The target is a NIPSNAP domain-containing protein from Sphingomonadales.

Target sequence: MDNRPDDQFPRARPRFLRRIAMAYYIRTNVRLKMGGTLGYSEMMEKLVPYMAKQGWKLILGLQPFVGDLTELIHIWEVEEFAHIESALNACYADPDALAILAAMPDYLQNENFQIMVKTSYSG

Starting minibinder: FLELYRKAMRTLIRLADRNPDRPVPMTAEYDASGAGGPPGSVFPVRDGDLVRVIAIDEDGSASVSVTVPADDEAAIAEVIRELRA

All structures and binding effects described here are computed predictions, not experimental findings.

## Design 1: positions 21 and 33

What happens when two binder loop residues change, aspartate 21 to isoleucine and serine 33 to glycine?

Prediction: The pair is predicted to be harmless. The old residues only graze target Arg15 and Gln109, and neither replacement makes a lasting contact. The binder shifts, trading some packing elsewhere. The starting sequence remains the working design.

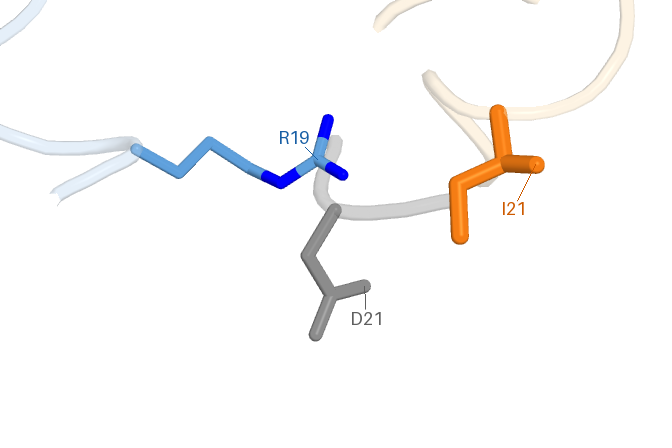
Aspartate 21 to isoleucine near target Arg19, with the old binder overlaid on the new pose: old side chain gray, new orange, target blue. Throughout, dashed lines are the polar contacts of just the one model drawn; the text follows the consensus of the predictions, so the two can differ.

## Design 2: positions 1 and 13

How does the binder fare with phenylalanine 1 to leucine and isoleucine 13 to leucine?

Prediction: Affinity is expected to stay about level, so neither is kept. The binder's first residue lets go of target Pro105. In the first helix, Leu13 loses target Phe81 but retains Ile84, Glu85, Phe113 and Ile115, suggesting that either aliphatic shape suits this largely nonpolar patch.

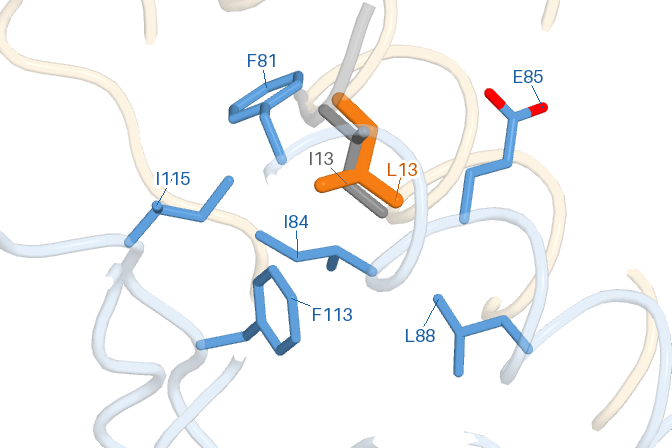
Isoleucine 13 to leucine among target Phe81, Ile84, Glu85, Phe113 and Ile115.

## Design 3: position 30

What follows from changing tyrosine 30 to phenylalanine?

Prediction: The predicted effect is neutral, and tyrosine stays. Without its hydroxyl, this loop residue adds target Met104, Pro105 and Gln109 to its packing partners. Its backbone pairing moves from target Glu111 to Gln109, and a hydrogen bond to Asn110 disappears, perhaps offsetting the gain.

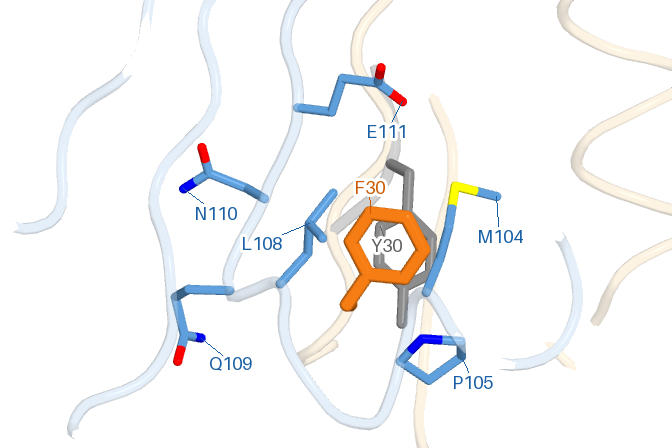
Tyrosine 30 to phenylalanine beside target Met104, Pro105 and Leu108, with the old binder overlaid on the new pose.

## Design 4: position 17

Does changing aspartate 17 to glutamate matter?

Prediction: Little change in binding is predicted, and aspartate stays. Both acids rest against target Phe81 from the first helix. The longer glutamate brings its negative charge near that of target Glu85, with no evident net cost.

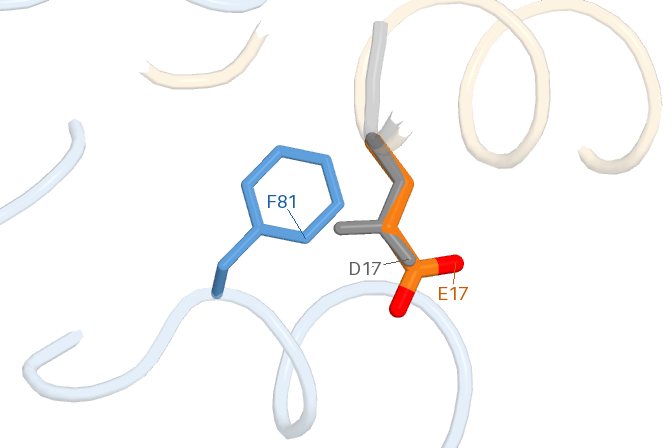
Aspartate 17 to glutamate beside target Phe81.

## Design 5: position 9

What does changing methionine 9 to glutamine do?

Prediction: It is predicted to be harmless, but is not adopted. Glutamine preserves the helix's packing against target Leu88 and Phe113, probably because it has similar reach despite being polar. Binder Leu2 loses its backbone hydrogen bond to target Tyr92.

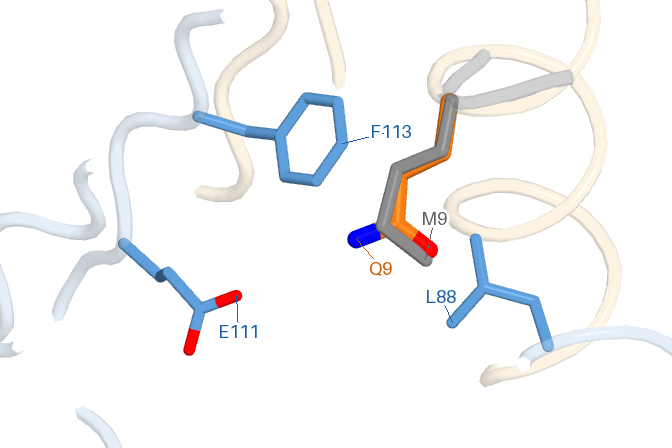
Methionine 9 to glutamine near target Leu88, Glu111 and Phe113.

## Design 6: position 33

How does binding respond to changing serine 33 to histidine?

Prediction: The design is predicted to bind about as tightly, so serine stays. His33 turns a glancing contact with target Gln109 into a hydrogen bond, but binder Asp31 loses its bond to target Asn110. The loop may simply exchange one polar contact for another.

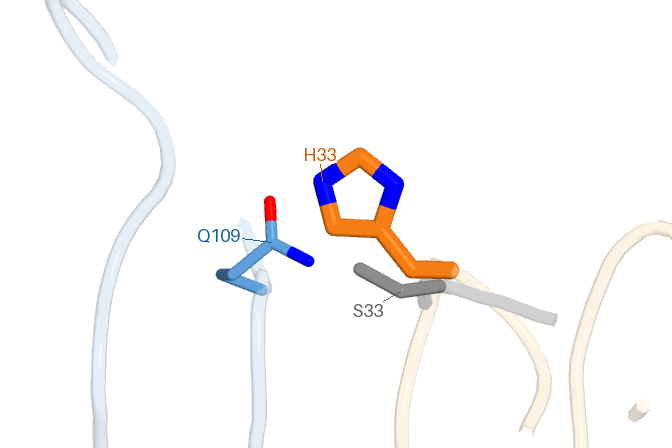
Serine 33 to histidine beside target Gln109.

## Design 7: position 6

What is the effect of changing arginine 6 to methionine?

Prediction: Expected affinity hardly moves, and arginine stays. This helix position gives up a hydrogen bond to target Asn89 but now lies against Leu88 and Cys91 as well as Tyr92. The added nonpolar contact may compensate both for that bond and for contacts lost by binder Leu2.

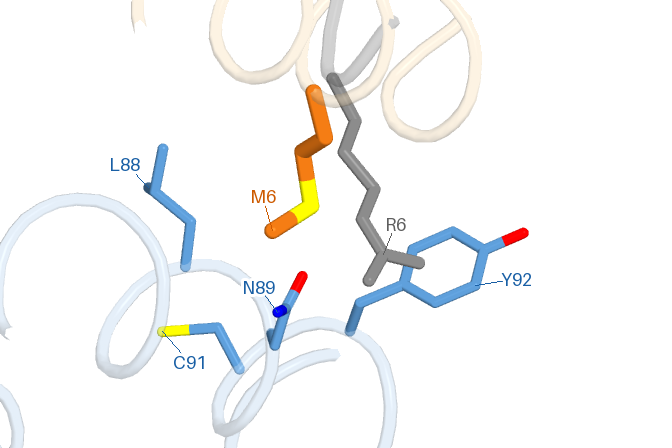
Arginine 6 to methionine among target Leu88, Asn89, Cys91 and Tyr92.

## Design 8: position 2

What comes of changing leucine 2 to histidine?

Prediction: The predicted effect is negligible, and leucine stays. At the start of the helix, histidine keeps the packing and backbone hydrogen bond with target Tyr92 but loses Leu101 and Ala102. Those nonpolar contacts appear dispensable here.

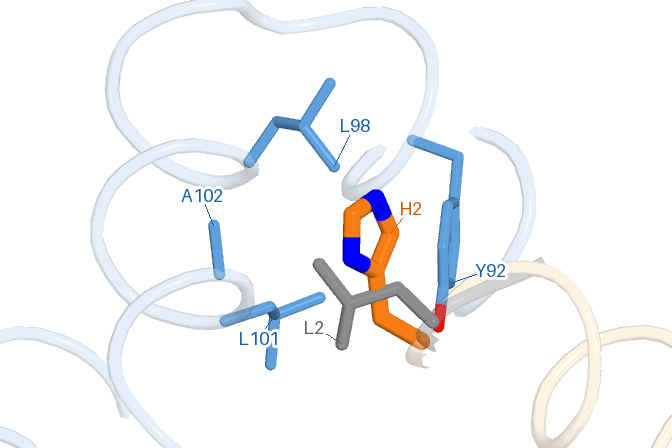
Leucine 2 to histidine near target Tyr92, Leu98, Leu101 and Ala102.

## Design 9: position 3

Does changing glutamate 3 to aspartate alter binding?

Prediction: Shortening this helix residue is predicted to be harmless, though it is not carried forward. Glutamate only brushes target Tyr92 and aspartate has no stable partner, so there is probably little to lose.

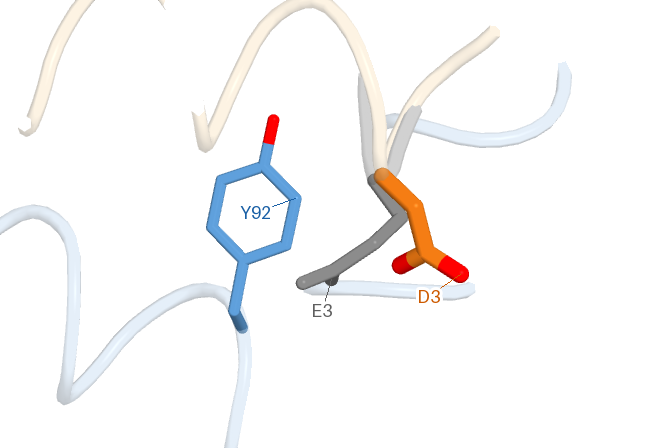
Glutamate 3 to aspartate near target Tyr92.

## Design 10: positions 29 and 31

How do glutamate 29 to tyrosine and aspartate 31 to leucine act together?

Prediction: Binding is predicted to be much the same, and neither is kept. Both positions, where the first strand runs into a loop, surrender hydrogen bonds to target Asn110. Tyr29 instead meets target Glu111, and Leu31 meets target Pro105. The binder also shifts and sheds some helix contacts, obscuring each substitution's role.

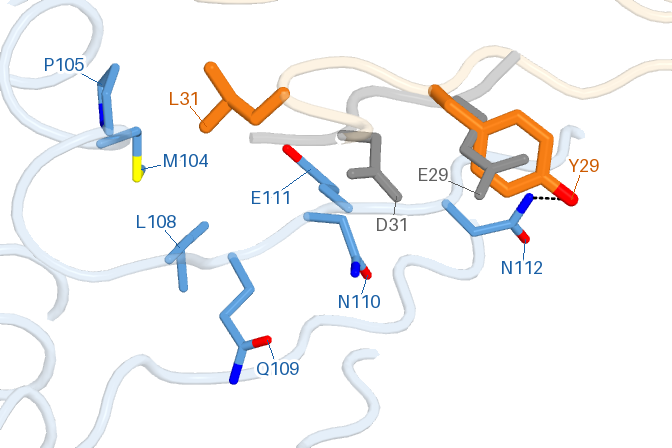
Glutamate 29 to tyrosine and aspartate 31 to leucine near target Pro105, Asn110 and Glu111.

## Design 11: positions 27 and 32

What results from threonine 27 to valine with alanine 32 to valine?

Prediction: The predicted effect is neutral, leaving the working design unchanged. Val27 in the strand adds contact with target Asn112, and Val32 in the loop adds target Pro105. Losses along the helix, including binder Ile13 against target Phe113, may cancel these gains.

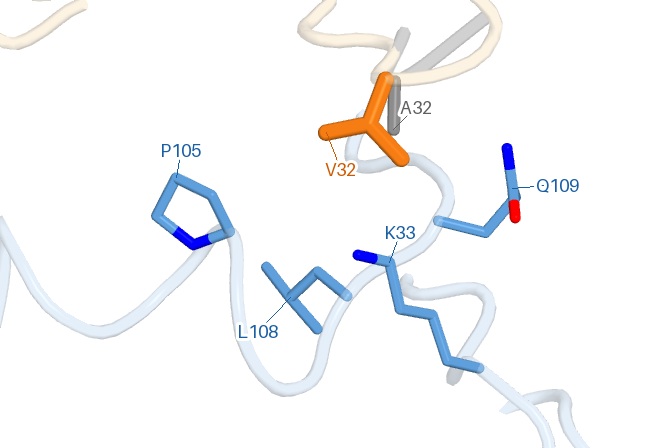
Alanine 32 to valine near target Lys33, Pro105, Leu108 and Gln109.

## Design 12: position 21

What happens on changing aspartate 21 to glutamate?

Prediction: No real change in affinity is expected, and aspartate stays. A faint contact with target Arg15 disappears and nothing steady replaces it. As with isoleucine, this loop position seems peripheral.

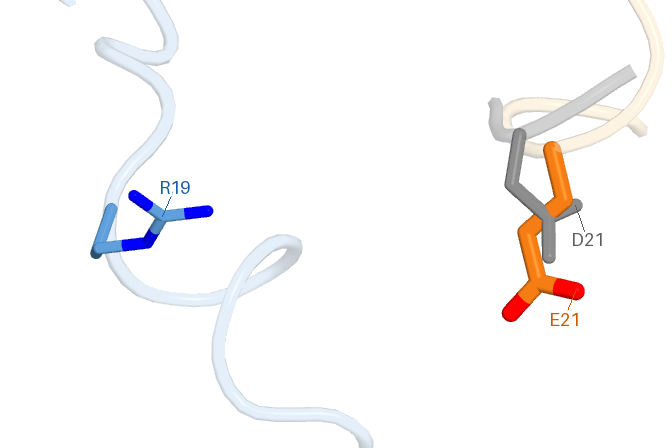
Aspartate 21 to glutamate near target Arg19.

## Design 13: position 17

How does the binder fare with aspartate 17 to arginine?

Prediction: It is predicted to bind more tightly and becomes the working design. Arg17 still leans on target Phe81, while binder Leu12 gains contact with target Ile115. A positive charge may suit the neighborhood of target Glu85 better than either acid, although Arg17 forms no modelled salt bridge.

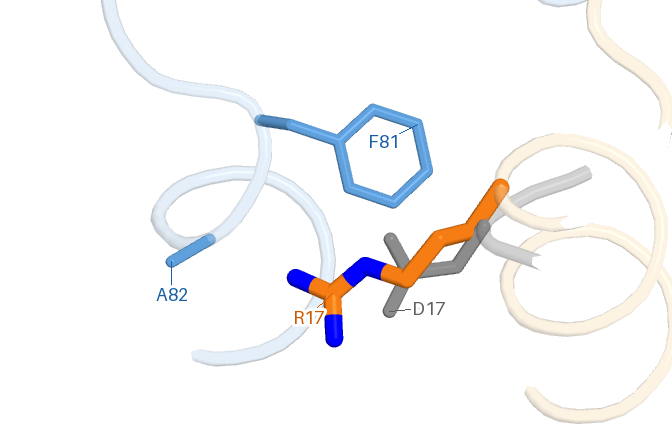
Aspartate 17 to arginine beside target Phe81 and Ala82.

## Design 14: positions 17 and 30

What follows from arginine 17 to glutamate with tyrosine 30 to phenylalanine?

Prediction: Together they are predicted to be harmless, but are not adopted. Glu17 keeps contact with target Phe81. In the working design, Tyr30 now spans target Met104, Pro105 and Leu108 through Glu111; Phe30 packs against just Pro105 and Leu108, while binder Tyr5 picks up Met104. The contacts do not explain why giving up arginine costs nothing overall, though the second substitution could mask a loss.

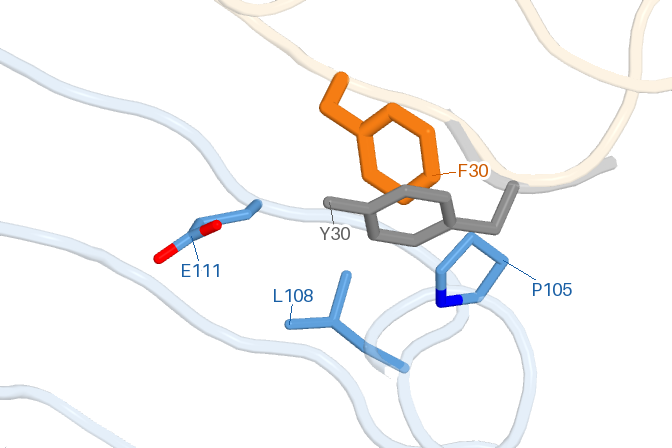
Tyrosine 30 to phenylalanine near target Pro105, Leu108 and Glu111, with the old binder overlaid on the new pose.

## Design 15: positions 25 and 30

What comes of proline 25 to glutamate with tyrosine 30 to phenylalanine?

Prediction: The pair is expected to enhance affinity, and both enter the working design. Where proline scarcely reaches the target strand, Glu25 hydrogen bonds to Asn112 and lies against Gln114. Phe30 keeps most of tyrosine's contacts but loses target Glu111, and binder Tyr5 gains target Met104. The new polar contact is a plausible cause, since Phe30 brings no gain in earlier designs, but neither substitution is tested alone in this background.

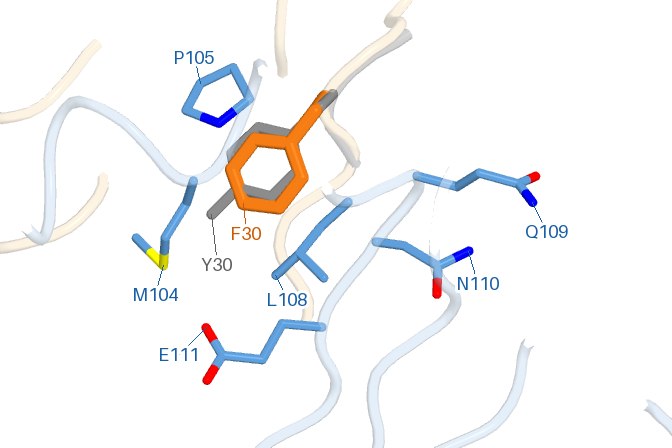
Tyrosine 30 to phenylalanine among target Met104, Pro105 and Leu108 through Glu111.

## Design 16: positions 29 and 30

How do glutamate 29 to tryptophan and phenylalanine 30 to tryptophan affect binding?

Prediction: They are predicted to impair binding and are dropped. Trp29 still touches target Asn110. Trp30 keeps its backbone pairing but exchanges packing against target Gln109 for Glu111, and binder Tyr5 loses target Met104. The larger rings may fit less comfortably, although neither can be blamed alone.

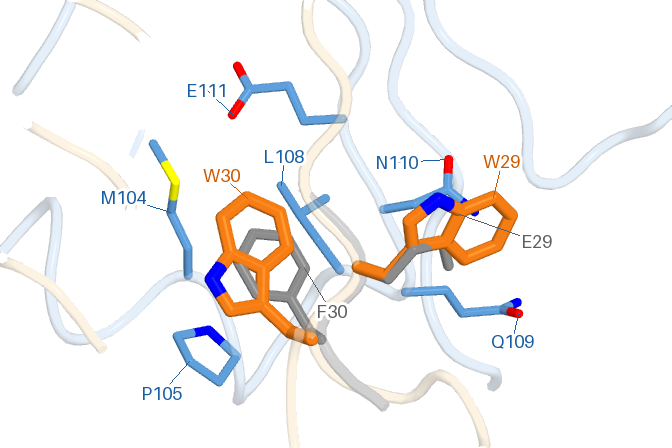
Glutamate 29 and phenylalanine 30 to tryptophan near target Met104, Pro105 and Leu108 through Glu111.

## Design 17: position 12

What does changing leucine 12 to phenylalanine do?

Prediction: The predicted effect is positive, and Phe12 joins the working design. From the helix, it retains target Phe113 and Ile115 and adds Gln114, while binder Phe30 gains target Glu111. The broad aromatic ring probably covers this largely nonpolar stretch of strand more fully than leucine.

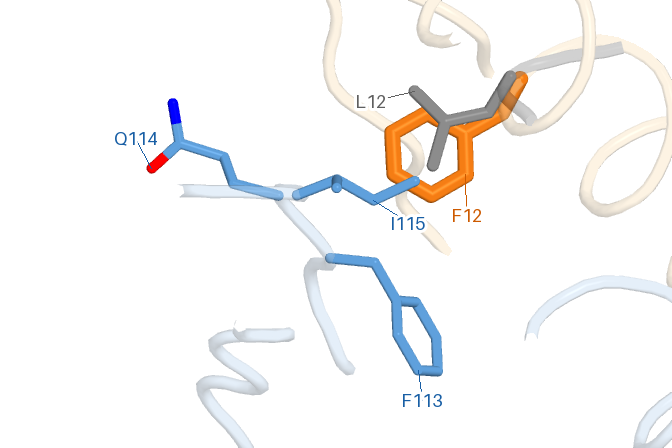
Leucine 12 to phenylalanine against target Phe113, Gln114 and Ile115.

## Design 18: position 6

What is the effect of changing arginine 6 to isoleucine?

Prediction: This design is predicted to bind more weakly, so arginine stays. Ile6 keeps target Tyr92 but loses its hydrogen bonds to Tyr92 and Asn89, though binder Arg10 picks up the latter. Binder Leu2 also loses its bond to target Tyr92 and its packing against Leu101 and Ala102. Since methionine is tolerated in the starting sequence, isoleucine's shorter, branched shape is a likelier cause than the missing charge.

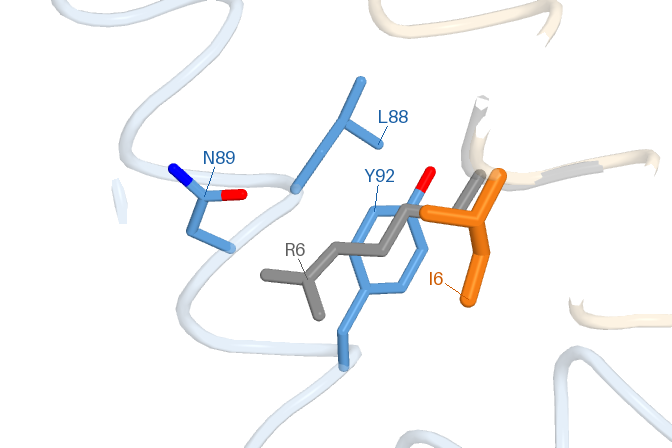
Arginine 6 to isoleucine near target Leu88, Asn89 and Tyr92.

## What the target favors

The best design carries phenylalanine 12, arginine 17, glutamate 25 and phenylalanine 30. It is predicted to bind far more tightly than the start, with a confidently modelled interface.

Final sequence: FLELYRKAMRTFIRLARRNPDRPVEMTAEFDASGAGGPPGSVFPVRDGDLVRVIAIDEDGSASVSVTVPADDEAAIAEVIRELRA

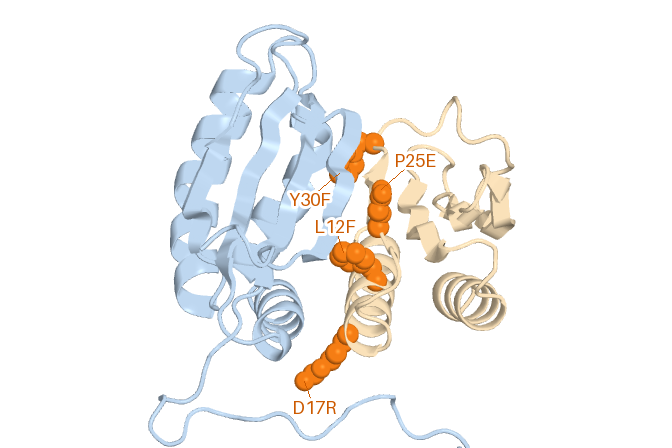
The final complex, with the target pale blue, the binder pale orange and the substituted side chains as orange spheres.

The predictions favor a binder helix that covers the target's nonpolar surface. Binder Met9 meets target Leu88 and Phe113, binder Ile13 meets Phe81 and Ile84, and an aromatic ring at binder position 12 spans Phe113 to Ile115. Glutamine at 9 and leucine at 13 appear tolerable. Binder position 6 favors a long, flexible side chain beside target Tyr92, with binder Leu2 packing nearby. Binder Arg14 forms a salt bridge with target Glu85, and arginine is preferred to aspartate at binder position 17.

Alongside the helix, the models favor a binder strand and loop that pair with the target backbone, joining binder Met26, Ala28 and Phe30 to target Phe113, Glu111 and Gln109, respectively. Glutamate at 25, reaching target Asn112, does well in combination with phenylalanine at 30, against target Met104, Pro105 and Leu108.

The predictions argue against isoleucine at binder position 6 and paired tryptophans at 29 and 30. The substitutions tried at peripheral positions 1, 3, 21 and 33 offer no predicted gain.